Engineer: The target is an SRPBCC family protein from Paenibacillus, possibly just one domain of it: MNISISIDIAAPKEMVFESYIRDSYVMEWSEFVVEYKFKEEEDRECIKRGVTYTRAEEYLGRFVDIQSEIMEYEPNRRVTVKGACEDWEVWTNFQLEQHEPGVMRVTLTHTREVVALWDRISSLVTRWVLRKQLKQELTRLKAFVERRYQNSLKPPEVPEPVEQAESGED

The starting design is a 74-residue minibinder: MTREELDRLEREVKRGYVRLLWELLAFPDADRADAIARGESTDDADAEGARIKKVLDDQYDAAMAEIERLKAAV

What does the site look like?

Analyst: It is mostly helical, spanning target residues Leu117 to Gln136, with Tyr59 and Arg62 on strands and Glu31 and Leu60 in loops. All structures and binding outcomes here are computational estimates, and none has been measured.

Engineer: The first step makes A26Q in binder helix 1 and Q59I in helix 2. The start has no reliable pose, so neither old residue has known contacts. Where does the variant land relative to this baseline?

Analyst: Below it in the predictions. The pose stays uncertain, so contacts offer no explanation.

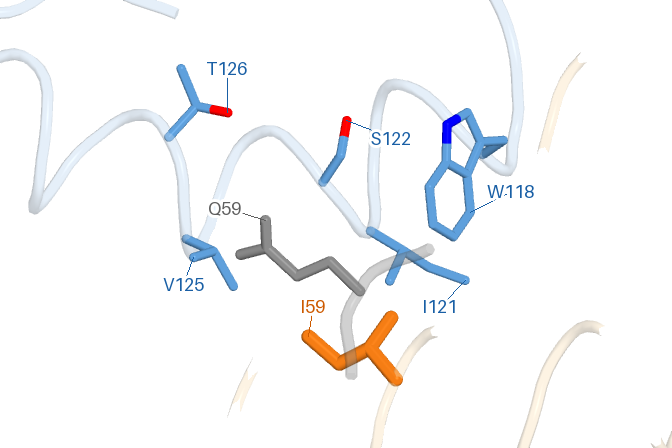
Q59I near target Trp118, Ile121, Ser122 and Val125, with the old side chain gray, the new one orange and target residues blue. Throughout, dashed lines are the polar contacts of just the one model drawn; only those that persist from model to model count as bonds in the text.

Engineer: E23A and D29E change two acidic residues in helix 1, again without known partners. Is this a stronger or weaker candidate?

Analyst: Weaker, by prediction. One loses its charge and the other lengthens, but with no dependable pose neither can be blamed.

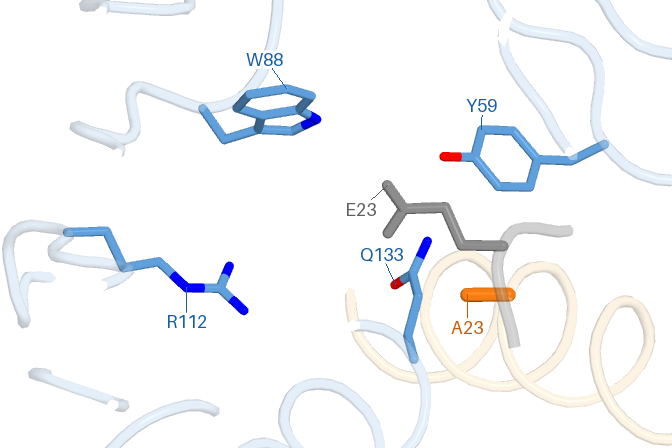
E23A with target Tyr59, Trp88, Arg112 and Gln133.

Engineer: Could L24Y and F27V, at two hydrophobic helix 1 positions with no established contacts, give a tighter hold?

Analyst: Yes, a far tighter predicted hold, and a credible pose appears. Binder Tyr24 rests on target Thr126, Val129 and Leu130, and binder Val27 on target Lys132 and Gln133. Perhaps the smaller valine lets the helices approach while tyrosine covers nonpolar surface, though their effects can't be separated. Both enter the baseline.

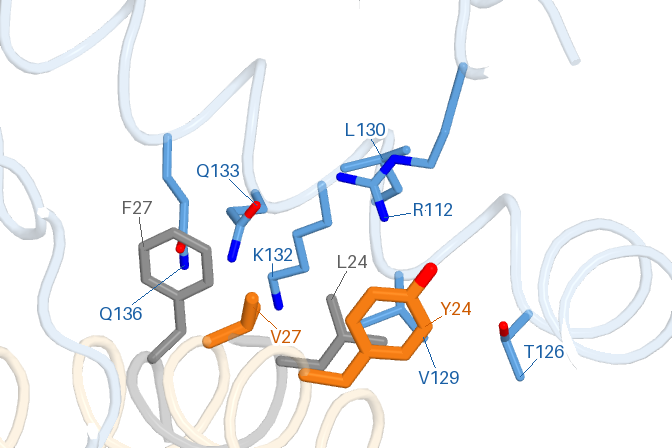
L24Y and F27V with target Thr126, Val129, Leu130, Lys132 and Gln133.

Engineer: S41T alters a binder loop serine that makes no lasting target contact. Might binding be poorer?

Analyst: No, it is expected to be similar. Threonine also stays clear of the target, which probably explains it. Binder Gln59 gains a hydrogen bond to target Ser122, without evident benefit, and the baseline stands.

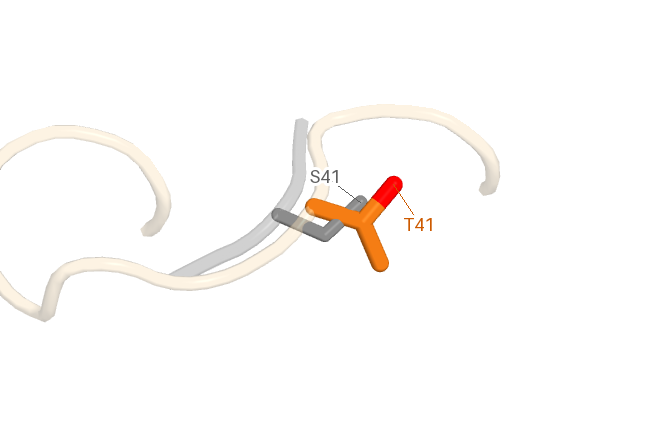
S41T, with no target residue near enough to draw.

Engineer: Next are A30Q and Q59N. Binder Ala30 grazes target Gln136 and Arg140. Binder Gln59 lies against target Trp118 and Val125, with a backbone hydrogen bond to that tryptophan. How does recognition change?

Analyst: Predicted recognition worsens greatly, and the pose becomes unreliable. Asparagine may be too short to preserve the packing, or glutamine may crowd position 30.

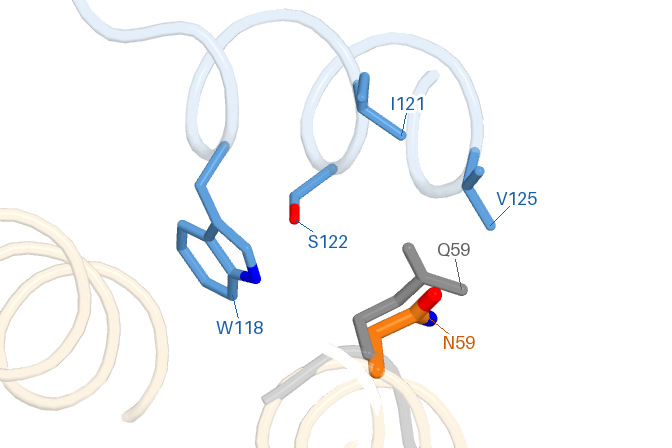
Q59N laid onto the earlier pose, with target Trp118, Ile121, Ser122 and Val125.

Engineer: Now A26Y and Y60I. Binder Ala26 nestles against target Phe32, Tyr59 and Leu60, while Tyr60, in binder helix 2, brushes target Trp118. Where does this one land?

Analyst: Far below the baseline, as modelled, with no trustworthy pose. Tyrosine might not fit where alanine sat, but losing the ring at 60 could also matter.

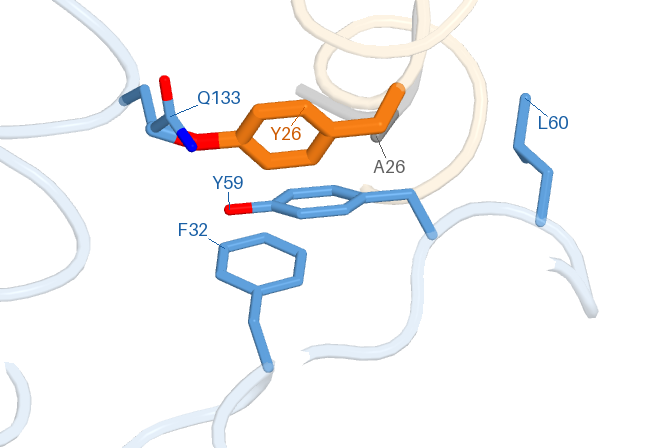
A26Y with target Phe32, Tyr59, Leu60 and Gln133.

Engineer: A26H changes that same alanine, together with A45V in helix 2, where the old residue has no steady partner. Stronger or weaker?

Analyst: Much stronger, the predictions suggest, and both are kept. Binder His26 only skims target Leu60, and binder Val45 only skims target Lys132, but the pose shifts. Binder Gly16 gains a backbone hydrogen bond to target Trp118, and binder Leu20 and Tyr24 meet target Val125 and Trp128, respectively. Contacts with target Arg62, Asp87 and Trp88 disappear. Better seating along the target helix may explain the gain, though neither substitution can take sole credit.

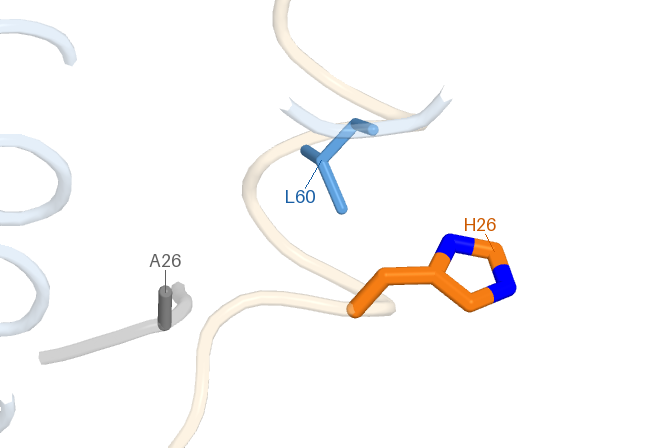
A26H beside target Leu60, with the old binder laid onto the new pose.

Engineer: Binder Tyr17, in helix 1, leans on target Trp118. Could Y17D tighten the hold?

Analyst: No, the computed hold is far looser, and no convincing pose remains. A short, charged aspartate presumably can't replace an aromatic ring against tryptophan. As a lone substitution, it shows that this position matters.

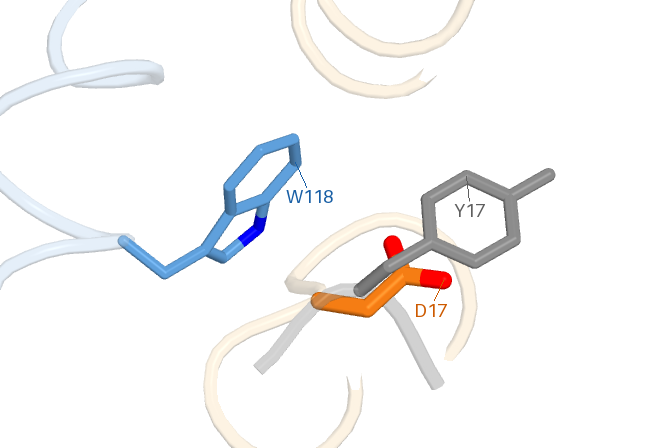
Y17D laid onto the earlier pose, beside target Trp118.

Engineer: Take R19Y with L56M. Arg19, in binder helix 1, forms a salt bridge with target Asp119. Leu56, in helix 2, touches target Trp118 and Val125. Might this bind more poorly?

Analyst: No, predicted binding is about the same, so the baseline stays. Binder Tyr19 trades the salt bridge for packing on target Arg62, while binder Met56 retains only target Val125. Binder Gln59 also loses its packing on target Ser122. The salt bridge looks replaceable, unless the two changes offset each other.

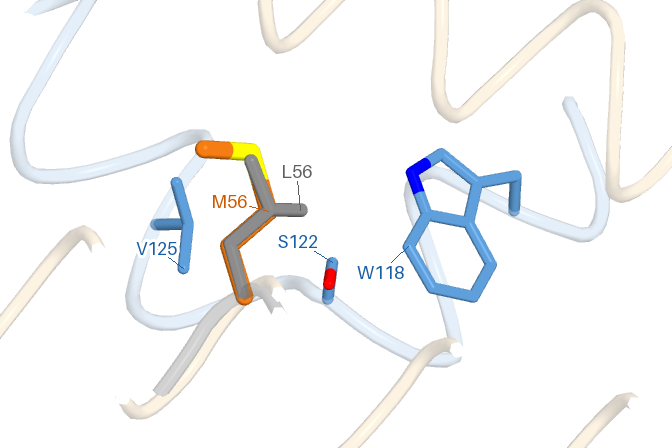
L56M with target Trp118, Ser122 and Val125.

Engineer: R19Y now comes with V55L, whose helix 2 valine sits against target Leu124 and Val125. What happens to recognition?

Analyst: It deteriorates sharply in the model, leaving the pose uncertain. Since R19Y was tolerated alongside L56M, suspicion falls on V55L. The longer leucine may not fit where valine does.

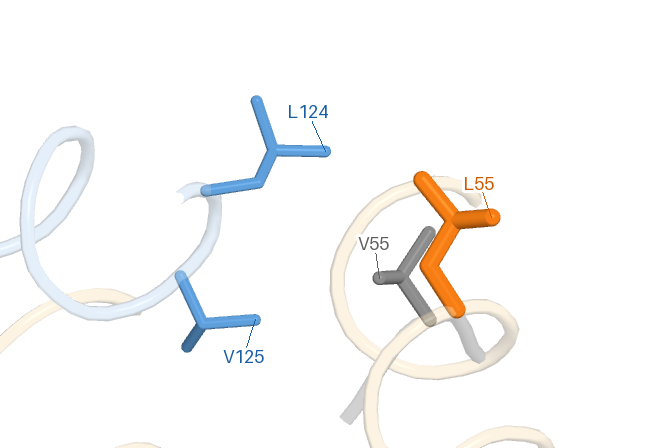
V55L laid onto the earlier pose, with target Leu124 and Val125.

Engineer: P28N replaces a helix 1 proline that contacts target Gln136. Above or below the baseline?

Analyst: Above it in the predictions, so it is carried forward. Binder Asn28 itself just brushes target Trp128. Elsewhere, binder Arg19 reaches target Arg62, binder Leu20 meets target Val129, and binder Glu23 hydrogen bonds to target Gln133. Binder Asp29 and Ala30 let go of target Lys132 and Lys135, respectively. Proline restricts the backbone, so removing it may let neighboring residues settle better.

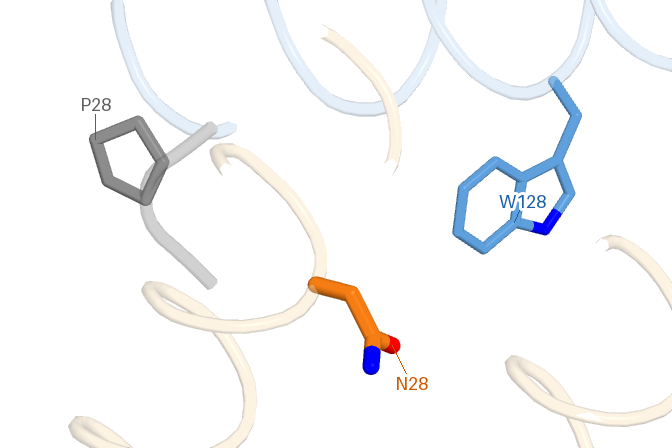
P28N beside target Trp128, with the old binder laid onto the new pose.

Engineer: What about L20R and Y60D? Binder Leu20 sits among target Trp118, Val125, Thr126 and Val129, and binder Tyr60 lies on that same tryptophan. A stronger candidate or a weaker one?

Analyst: Far weaker, by prediction, and without a dependable pose. Both put charge against a largely nonpolar patch, where shedding water is costly, so either could be responsible.

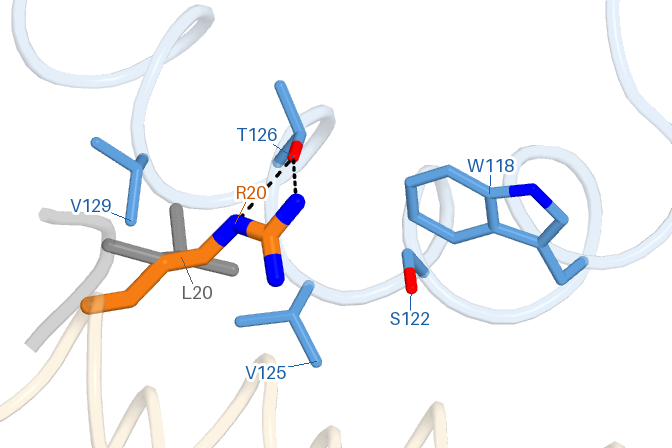
L20R with target Trp118, Ser122, Val125, Thr126 and Val129.

Engineer: R19F and L20W make that leucine and its neighbor aromatic. Binder Arg19 currently touches target Arg62 and pairs with target Asp119. Could the hold be tighter?

Analyst: No, a much looser hold is predicted. Binder Phe19 keeps target Arg62 but loses the salt bridge. Binder Trp20 gains target Leu130 and loses Val125. Binder His26 also leaves target Tyr59, and binder Val27 stops packing on target Gln136. An aromatic at 19 was tolerated earlier, so the likelier cause is tryptophan's bulk displacing the helix.

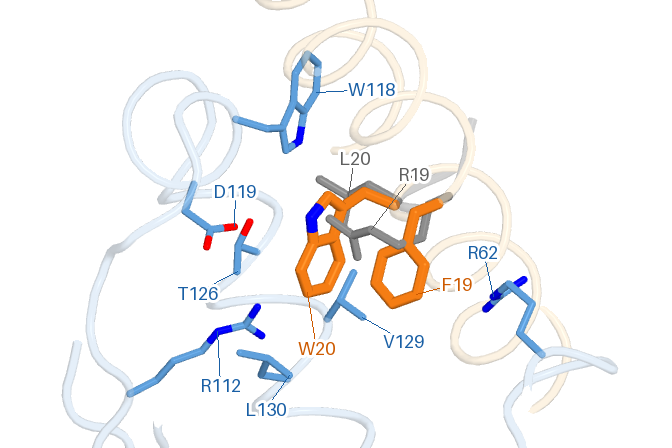
R19F and L20W with target Arg62, Trp118, Asp119, Thr126, Val129 and Leu130.

Engineer: Consider E12D and A30L in helix 1. Binder Glu12 contacts target Leu117 and hydrogen bonds to its backbone, while binder Ala30 grazes target Gln136. Might binding suffer?

Analyst: Yes, poorer binding is expected. Binder Asp12 has no steady contact, probably being too short. Binder Leu30 packs against target Glu31 and Gln136, and some packing appears elsewhere, but binder Arg19, Glu23 and His26 lose their polar links to target Asp119, Gln133 and Glu31, respectively. The added packing apparently doesn't compensate.

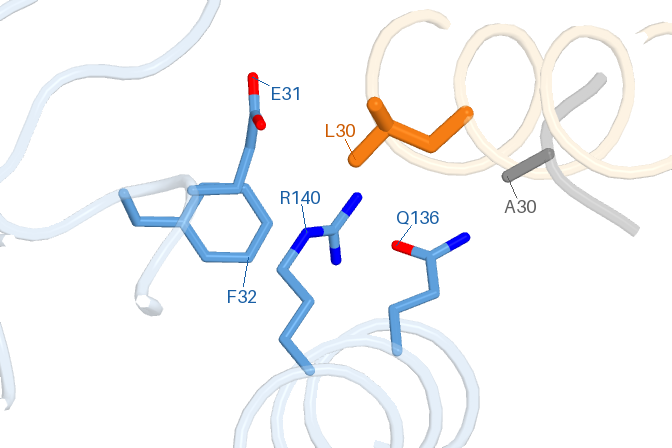
A30L with target Glu31, Phe32, Gln136 and Arg140.

Engineer: Binder Val27 touches target Trp128, Lys132, Gln133 and Gln136, with a backbone hydrogen bond to the last. How does V27A alter recognition?

Analyst: Modelled recognition worsens. Alanine keeps only target Trp128 and Lys132. Binder Glu23 loses its hydrogen bond to target Gln133, and binder Glu48 its salt bridge to target Lys132. Valine's two extra methyl groups likely fill the space and steady the surrounding contacts.

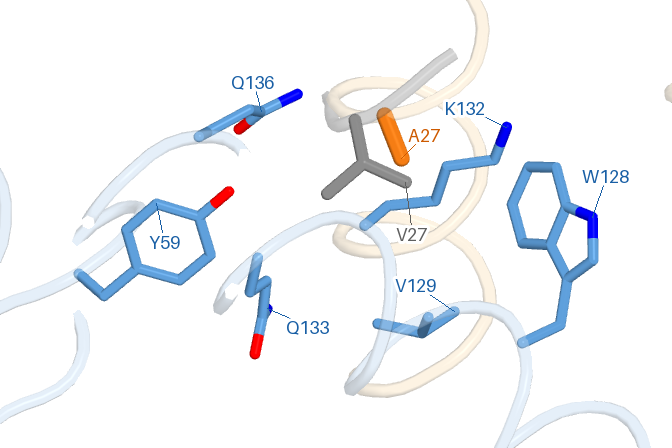
V27A with target Tyr59, Trp128, Val129, Lys132, Gln133 and Gln136.

Engineer: Which design comes out best overall?

Analyst: The one carrying L24Y, A26H, F27V, P28N and A45V. It has a confidently modelled interface and is predicted to bind far better than the start.

Its sequence is: MTREELDRLEREVKRGYVRLLWEYLHVNDADRADAIARGESTDDVDAEGARIKKVLDDQYDAAMAEIERLKAAV

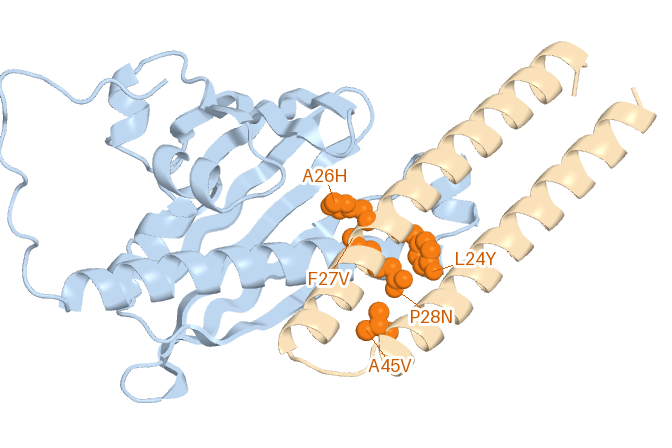
The final complex, with the target pale blue, the binder pale orange and side chains that differ from the start as orange spheres.

Engineer: So what does this target want from a binder?

Analyst: The predictions favor nonpolar cover for target Trp118, Val125, Trp128 and Val129 from both binder helices. On the binder, that means an aromatic at 17, leucine at 20, tyrosine at 24 and valine at 27, supported by Ile52, Val55, Leu56 and Tyr60. His26 and Val45 are favored as a pair, and asparagine over proline at 28.

Polar contacts line the edges: binder Glu12 to the backbone of target Leu117, binder Glu23 to target Gln133, binder His26 to target Glu31, binder Gln59 to target Ser122, and binder Asp31 and Glu48 to target Lys132. Binder position 19 seems to accept arginine or tyrosine.

The predictions argue against charge facing target Trp118, extra bulk at binder positions 20 and 55, and shrinking position 27 to alanine. The evidence at 17, 28 and for valine over alanine at 27 is the most direct, because those substitutions were made alone.